The target was phosphoglycerate dehydrogenase from Halobacteria, possibly a single domain of it.

Target sequence: MTNTDPIRRLGVYDWGTHPCPASALSDELAGSDLEVDVCDLDTVDEFDGVVTVYHHDEFLNAVDWVHTIRSGYDDFPLDAYEERGVIVTNSTGIAGDLVAESAIGLLCMLAKGFHRFRDAQAEHEWGRLPWRRPFELGESTACIVGLGQIGSSVAARAGVLGMDVTGVDVRPVSTLGLDRIHDVETLTDAVRDARFVVLTTPLNDATHGLVDAEVLAAMRDDAFVVNVSRGAIVDEDALEAALDTGEIAGAALDVFETEPLPEGSPLWDMEEVIVTPHAAAQSVTYGERVARLIETNVGRFDHGAEPWNRVV

Starting binder sequence: MYVIIVFRWKKNSGGTESIYAVARLLPIYNALEDYFRKNGLEDDPEARELLRRILEEMQRIAS

This is the structural model for those sequences.
Amino acid sequence: MTNTDPIRRLGVYDWGTHPCPASALSDELAGSDLEVDVCDLDTVDEFDGVVTVYHHDEFLNAVDWVHTIRSGYDDFPLDAYEERGVIVTNSTGIAGDLVAESAIGLLCMLAKGFHRFRDAQAEHEWGRLPWRRPFELGESTACIVGLGQIGSSVAARAGVLGMDVTGVDVRPVSTLGLDRIHDVETLTDAVRDARFVVLTTPLNDATHGLVDAEVLAAMRDDAFVVNVSRGAIVDEDALEAALDTGEIAGAALDVFETEPLPEGSPLWDMEEVIVTPHAAAQSVTYGERVARLIETNVGRFDHGAEPWNRVV
Amino acid sequence: MYVIIVFRWKKNSGGTESIYAVARLLPIYNALEDYFRKNGLEDDPEARELLRRILEEMQRIAS
Repeated sequence: MTNTDPIRRLGVYDWGTHPCPASALSDELAGSDLEVDVCDLDTVDEFDGVVTVYHHDEFLNAVDWVHTIRSGYDDFPLDAYEERGVIVTNSTGIAGDLVAESAIGLLCMLAKGFHRFRDAQAEHEWGRLPWRRPFELGESTACIVGLGQIGSSVAARAGVLGMDVTGVDVRPVSTLGLDRIHDVETLTDAVRDARFVVLTTPLNDATHGLVDAEVLAAMRDDAFVVNVSRGAIVDEDALEAALDTGEIAGAALDVFETEPLPEGSPLWDMEEVIVTPHAAAQSVTYGERVARLIETNVGRFDHGAEPWNRVV
Repeated sequence: MYVIIVFRWKKNSGGTESIYAVARLLPIYNALEDYFRKNGLEDDPEARELLRRILEEMQRIAS
């Protein structure tokens, strides 16, 4: 077990306002024994640890601990941190219910066509959808791809709404003989009956491009894709083609292969598509949730314990 | 390349408790699988049987 000295001075790097303001997190962390200040790259070396969104090279030789307020850390040079004895932790697990609630909201919007009514409102149109178009979530099947904290939270909520749930755990082939134990079902089989395919799995070599033209072609033509995890899980060209030809009925996308979504993307113009700006975890409580994790880890450092969510 | 494990919950089949039970068991299954792989037990009949039994129990919980 690798320990560090107690953390007494914590810098909050001034990343701006997304997913919450750095100053709001700093305010949440104000406590009796912990000195917390907003910092920049010139002052970060004055602190024992730093809280950030993204990696900055200045952190490598400045602090004993780096905490990212996100769950993702693919921009972090983990080997370099390990070489320097700097502990890195992330925020996995703080926002699973937030993302799940956003996903359920998106399911409701797709099922009821609220996005279409909102578009009609902007044109002052009193336009109902065709009588067969709106439907209820109950009795429908949701295929939830990923059964981590986000995916299980979506699955549970879908179940409460009366849906059948198919849960999918995606694994690389290199795991212990998994294809011999579990080789009877493919992703195309799993999505075949689903009205919604909801993507909640992390992005890795096994999940990159997971939802491709073959998977989309296997889906019902009245089904929807909902992506609240990472854009590259879906082959975006294949998705655009499937939407354009009516192979699937629509999509709700919080994430994209390139973010911000480029101005020229046809996804902006598809009325069957809901676009949100990587905001599924956005909440007034985000800073509070991160602060509780940080405070827990500060306490664990004081006792010589392994911090939660250690990635280095 | 990937493989999948599939779990199915029919409406009214076990509610939220069984979904969360499976979600808590998956990391345990993963930890055992990783332990066996790291220790050269990929083809050990007892290791494979233990993983199979845990998976069957997760799928039974989900049914």

All structures and outcomes below were computed predictions, not measurements.

## Step 1: Tyr2→Thr, Val3→Tyr, Glu33→Tyr

On the binder's first strand, Tyr2 lay against target Val170, Leu187 and Leu210, and Val3 against target Arg171. In its first helix, Glu33 formed a salt bridge with Arg171 and touched target Leu176. The predicted verdict for binding was no change, so the start remained the incumbent. Thr2 hydrogen-bonded to the target's Ala206 backbone, Tyr3 reached Val173, and Tyr33 met Arg171, Ser174 and Leu176. These contacts may have offset those lost.

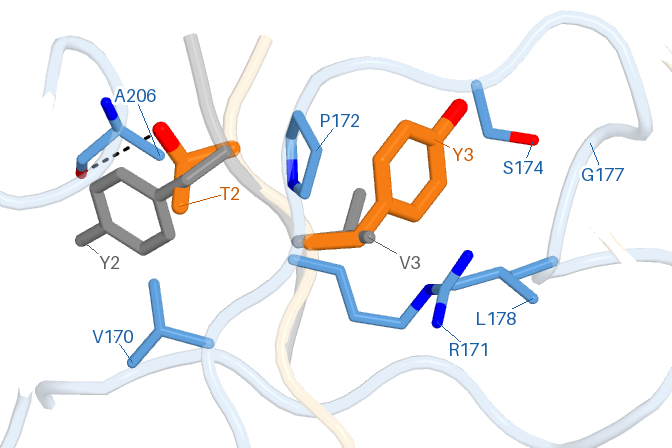
Val3→Tyr and Tyr2→Thr near target Val170, Arg171 and Ala206, with old side chains gray, new ones orange and target residues blue. Dashes in these pictures mark polar contacts in a single prediction; only those that persist from model to model count as bonds in the text.

## Step 2: Ile19→Val, Leu26→Ile, Glu33→Asp

Along the binder's first helix, Ile19 touched target Ser152, Ala155 and Ala156, Leu26 touched Leu147 and Asp169, and Glu33 paired with Arg171. Predicted binding deteriorated sharply, and the variant could not be placed reliably. Shortening two side chains and introducing a β-branch at position 26 may together have spoiled the helix's fit.

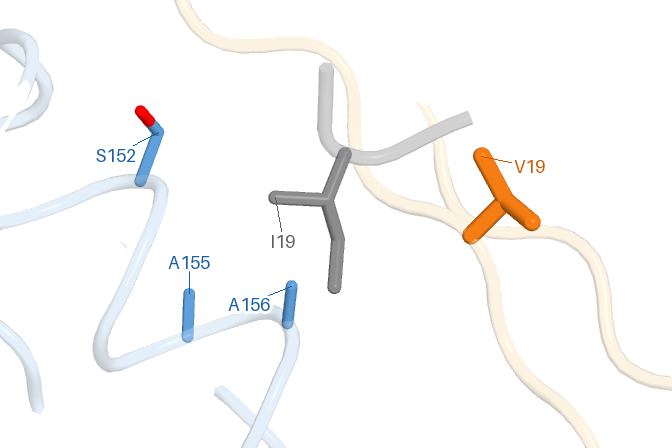
Ile19→Val, overlaid on the incumbent's pose, beside target Ser152, Ala155 and Ala156.

## Step 3: Tyr2→Gly, Val6→Phe, Tyr29→Asp

Binder Tyr2 covered the target's hydrophobic Val170 patch, strand residue Val6 touched target Glu185, and helix residue Tyr29 leaned on Arg171. In this binder, the swaps greatly reduced predicted binding, leaving no dependable pose. Removing two aromatic rings while crowding position 6 was a plausible cause.

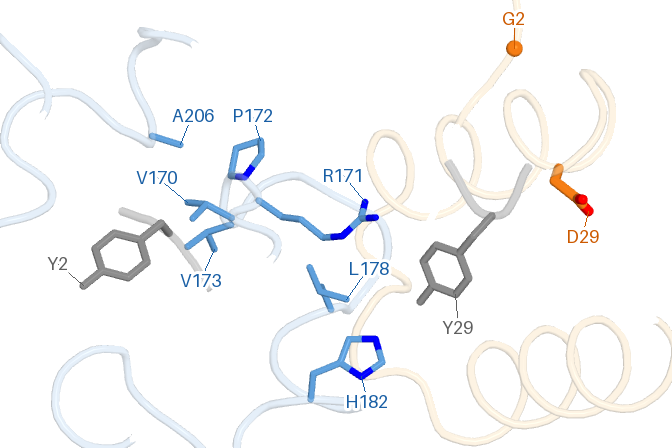
Tyr2→Gly and Tyr29→Asp, overlaid on the incumbent's pose, near target Val170, Arg171 and Leu178.

## Step 4: Tyr2→Trp, Lys11→His, Glu33→Met

Besides Tyr2 on its hydrophobic patch, this step changed two binder salt-bridge partners: loop residue Lys11, paired with target Glu139, and Glu33, paired with Arg171. The variant's predicted affinity came out behind the incumbent's. Trp2 left the patch and Met33 only grazed the target. His11 hydrogen-bonded to target Asp164 but lost the salt bridge. Since Glu33's bridge had been dispensable in step 1, the displaced ring and lost lysine charge were likelier causes.

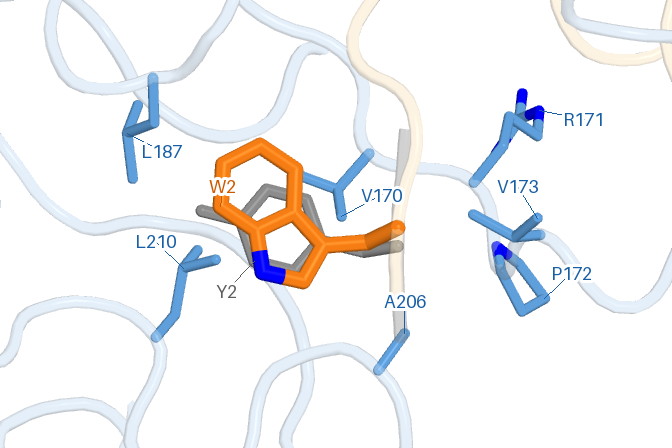
Tyr2→Trp among target Val170, Pro172, Leu187 and Leu210.

## Step 5: Ile5→Gln, Asn30→Tyr, Leu51→Val

Binder Ile5 made a backbone hydrogen bond with target Asp169 and touched Arg171, to which Asn30 hydrogen-bonded. Leu51, in the second helix, brushed target Leu176. With these swaps, the complex was predicted to be about as stable as before. Gln5 kept the backbone bond, Tyr30 engaged Asp169 and Arg171, and Val51 grazed Ile181. The backbone apparently mattered more than the side chain at position 5.

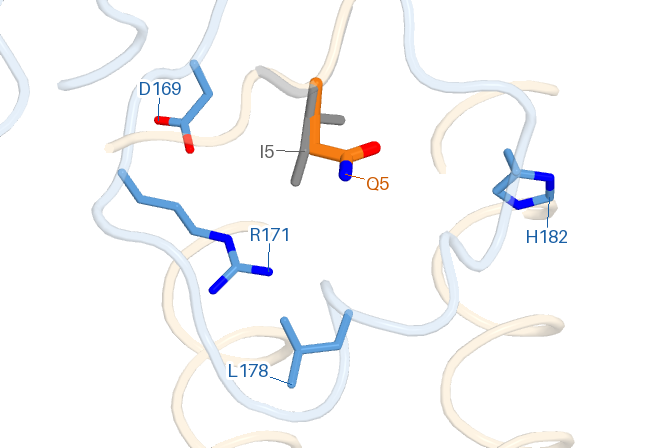
Ile5→Gln near target Asp169 and Arg171.

## Step 6: Val3→Arg, Asn30→Asp, Glu33→Val

All three original binder residues contacted target Arg171, through backbone pairing, a hydrogen bond and a salt bridge, respectively. The computed verdict was essentially unchanged binding. Arg3 kept the pairing and touched target Val173, while Val33 only skimmed Leu176. Asp30 took over the salt bridge, perhaps compensating for Glu33.

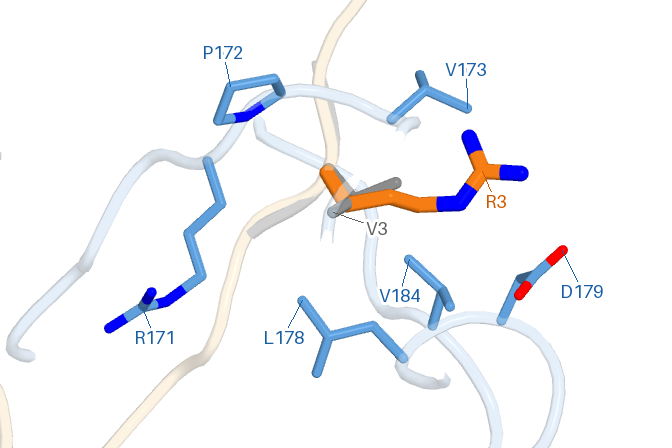
Val3→Arg near target Arg171, Pro172 and Val173.

## Step 7: Phe7→Ile, Trp9→Phe, Tyr29→Trp

Binder Phe7 rested on target Leu147 and paired with the Gly167 backbone. Just past the strand, Trp9 lay against target Val165, while Tyr29 touched Arg171. Predicted binding deteriorated. Phe9 preserved its predecessor's contacts and Trp29 only grazed Arg171. Ile7 kept its backbone bond but no longer reached Leu147, suggesting that the ring at position 7 had supplied useful hydrophobic cover.

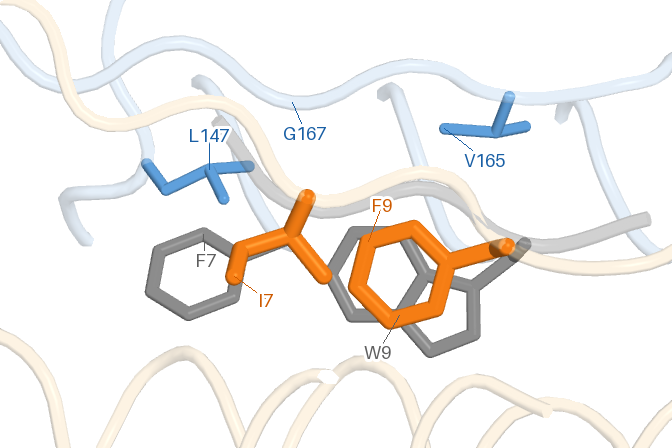
Trp9→Phe and Phe7→Ile beside target Leu147, Val165 and Gly167.

## Step 8: Phe7→Asp, Tyr20→Ala, Tyr29→Phe

Binder Phe7 covered target Leu147, Tyr20 lay across Ser152, Ser153 and Ala156 on a target helix, and Tyr29 touched Arg171. The swaps severely reduced predicted binding, and no credible complex emerged. A charge facing Leu147 and the loss of Tyr20's broad surface probably outweighed the milder change at position 29.

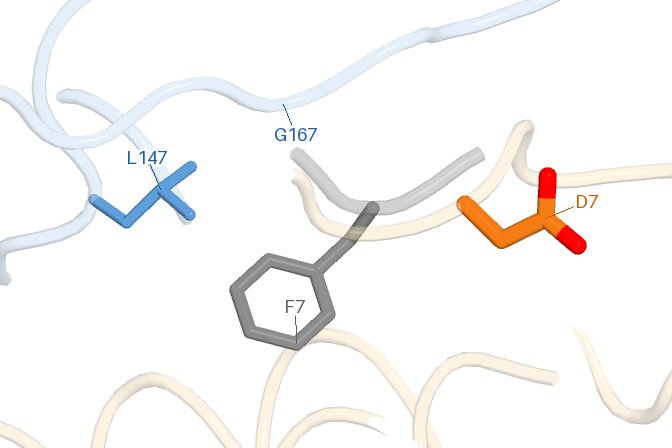
Phe7→Asp, overlaid on the incumbent's pose, beside target Leu147 and Gly167.

## Step 9: Lys10→Arg, Leu26→Met, Phe36→Leu

Binder loop residue Lys10 formed a salt bridge with target Asp164, and Leu26 touched Leu147 and Asp169. Phe36, in the first helix, had no consistent target contact. Predicted affinity came out roughly even with the incumbent's. Arg10 kept the bridge, Met26 retained only Asp169, and Leu36 brushed Leu176. Conserving charge and hydrophobic character apparently sufficed.

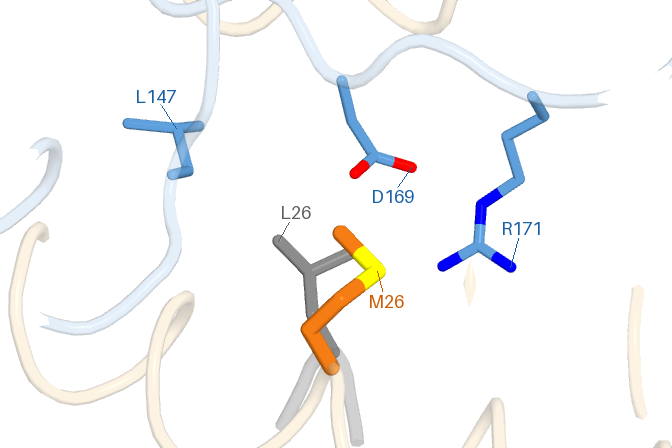
Leu26→Met near target Leu147, Asp169 and Arg171.

## Step 10: Trp9→Phe, Tyr29→Trp, Glu33→Val

Binder Trp9 lay against target Val165, Tyr29 against Arg171, and Glu33 against Arg171 and Leu176. With these swaps, the complex was predicted to be more stable, and the variant became the incumbent. Phe9 held Val165, while Trp29 reached target Leu178 and Val33 met Leu176. Binder Lys11 and Asp43 gained salt bridges to target Asp164 and Arg180, respectively.

Step 7 had shared two of these swaps, so keeping Phe7, adding Val33, or both made the difference. Val33 had brought no net gain in step 6, suggesting that it worked with Trp29 to cover the two leucines.

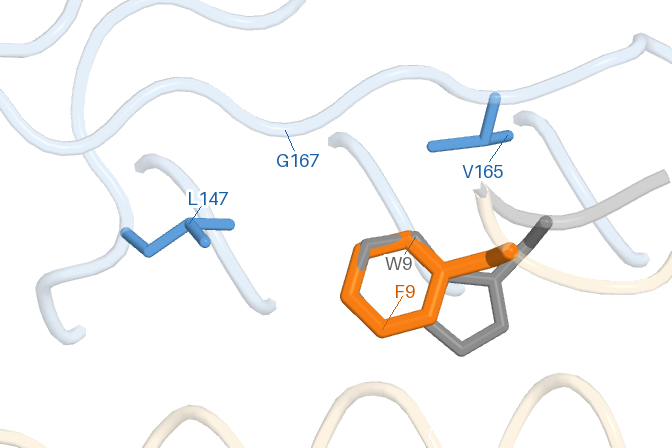
Trp9→Phe near target Leu147, Val165 and Gly167.

## Step 11: Met1→Gly, Gly15→Gln, Ile54→Leu

Binder Met1 touched target Val173 and hydrogen-bonded to its backbone. Gly15 and Ile54, in the first and second helices, made no consistent target contact. The predicted verdict was improved binding, and all three swaps were carried forward. Gly1 kept only the backbone bond, Gln15 grazed target Gly159 and Val165, and Leu54 stayed clear of the target. The contacts did not explain the gain, although glutamine and leucine generally favor helices more than the residues they replaced.

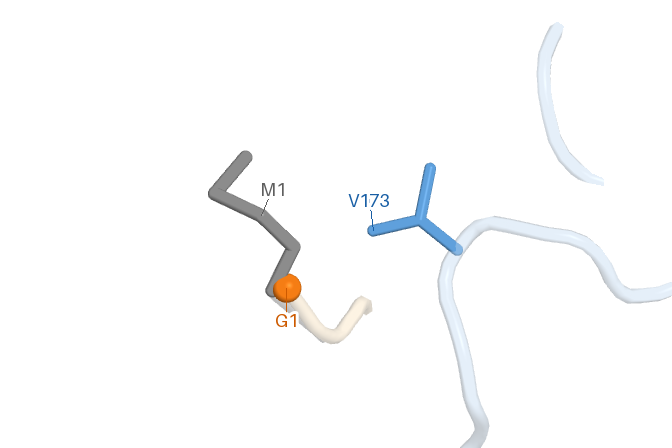
Met1→Gly beside target Val173.

## Step 12: Val3→Arg, Thr16→Pro, Glu42→Pro

Binder Val3 paired with target Arg171 and now touched Leu178. Thr16, in the first helix, grazed target Ala156 and Val160, and loop residue Glu42 touched Leu176. Predicted binding deteriorated steeply, with no trustworthy placement. Arg3 had been tolerated in step 6, albeit in another background, so suspicion fell on the prolines, which restrict the backbone and cannot donate its hydrogen bond.

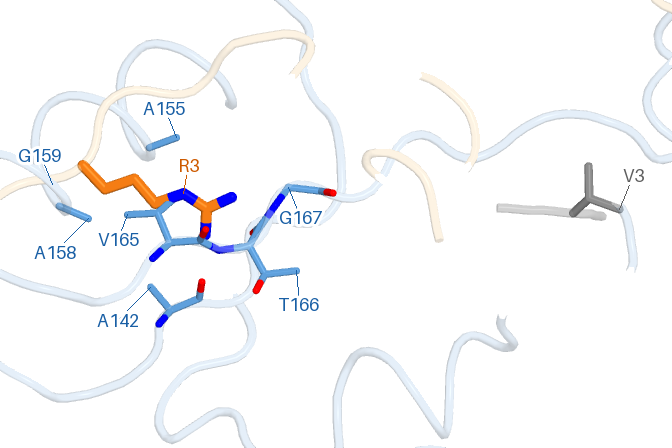
Val3→Arg, overlaid on the incumbent's pose, shown with target Ala155, Gly159, Val165 and Gly167.

## Step 13: Ile5→Thr, Phe36→Met, Leu55→Tyr

Binder Ile5 paired with the target's Asp169 backbone, Phe36 now touched Leu176, and second-helix Leu55 touched Ile181. The swaps did not appreciably alter predicted binding, and the incumbent stayed. Thr5 kept the pairing, Met36 lost contact, and Tyr55 moved to target His182 as binder Leu51 took up Ile181. These peripheral contacts seemed interchangeable.

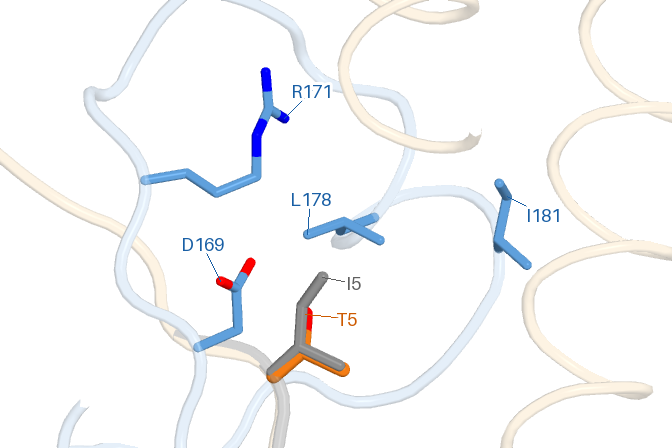
Ile5→Thr near target Asp169, Arg171 and Leu178.

## Step 14: Ile4→Phe, Ile5→Trp, Thr16→Leu

Binder Ile4 nestled among target Val168, Val170, Glu185, Thr186 and Leu187. Ile5 paired with Asp169, and Thr16 skimmed Ala156 and Val160. Predicted affinity came out behind the incumbent's. Phe4 reached target Leu210, Trp5 met Arg171 and Leu178, and Leu16 settled against Ala156. However, binder Tyr2 lost Val170 and Leu210, and Val3 lost Leu178, suggesting that the larger rings displaced their neighbors.

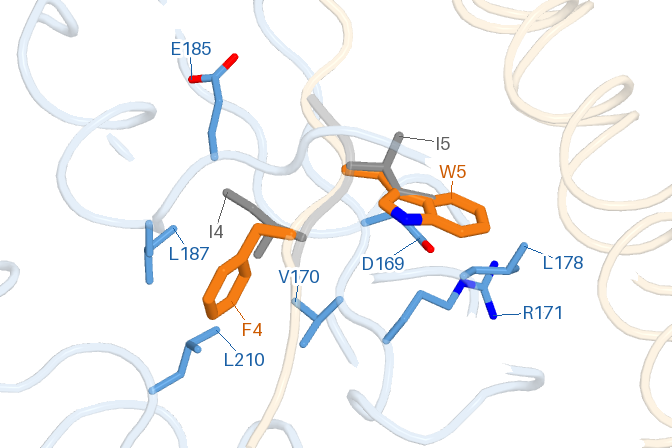
Ile4→Phe and Ile5→Trp among target Asp169, Val170, Leu178, Leu187 and Leu210.

## What the predictions favored

The best design came from step 11. It carried Met1→Gly, Trp9→Phe, Gly15→Gln, Tyr29→Trp, Glu33→Val and Ile54→Leu, and was predicted to bind far better than the start, with a confidently modelled interface.

Final binder sequence: GYVIIVFRFKKNSGQTESIYAVARLLPIWNALVDYFRKNGLEDDPEARELLRRLLEEMQRIAS

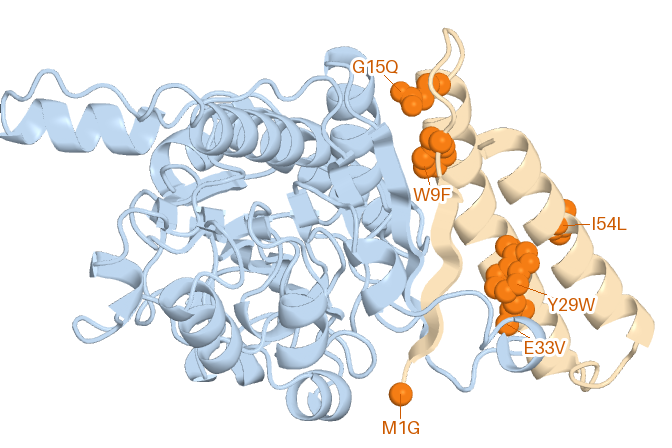
The final complex, with the target pale blue, the binder pale orange and side chains differing from the start as orange spheres.

Because swaps came in groups, preferences at single positions remained inferences. The predictions favored a binder strand whose odd-numbered residues from 1 to 9 paired with the target backbone from Val173 to Val165. Positions 3 and 5 accepted varied side chains. The hydrophobic surface around target Val170 and Leu187 suited Tyr2 and Ile4, Leu147 suited an aromatic ring at position 7, and acidic Glu139 and Asp164 suited a positive charge at position 11.

On the binder's first helix, the favored arrangement kept Ile19 and Tyr20 against the target helix around Ser152 and placed hydrophobic Trp29 and Val33 over Leu178 and Leu176. A salt bridge to Arg171 was dispensable. The predictions argued against glycine or tryptophan at position 2, paired bulky rings at 4 and 5, loss of the rings at 7 and 20, and prolines at 16 and 42.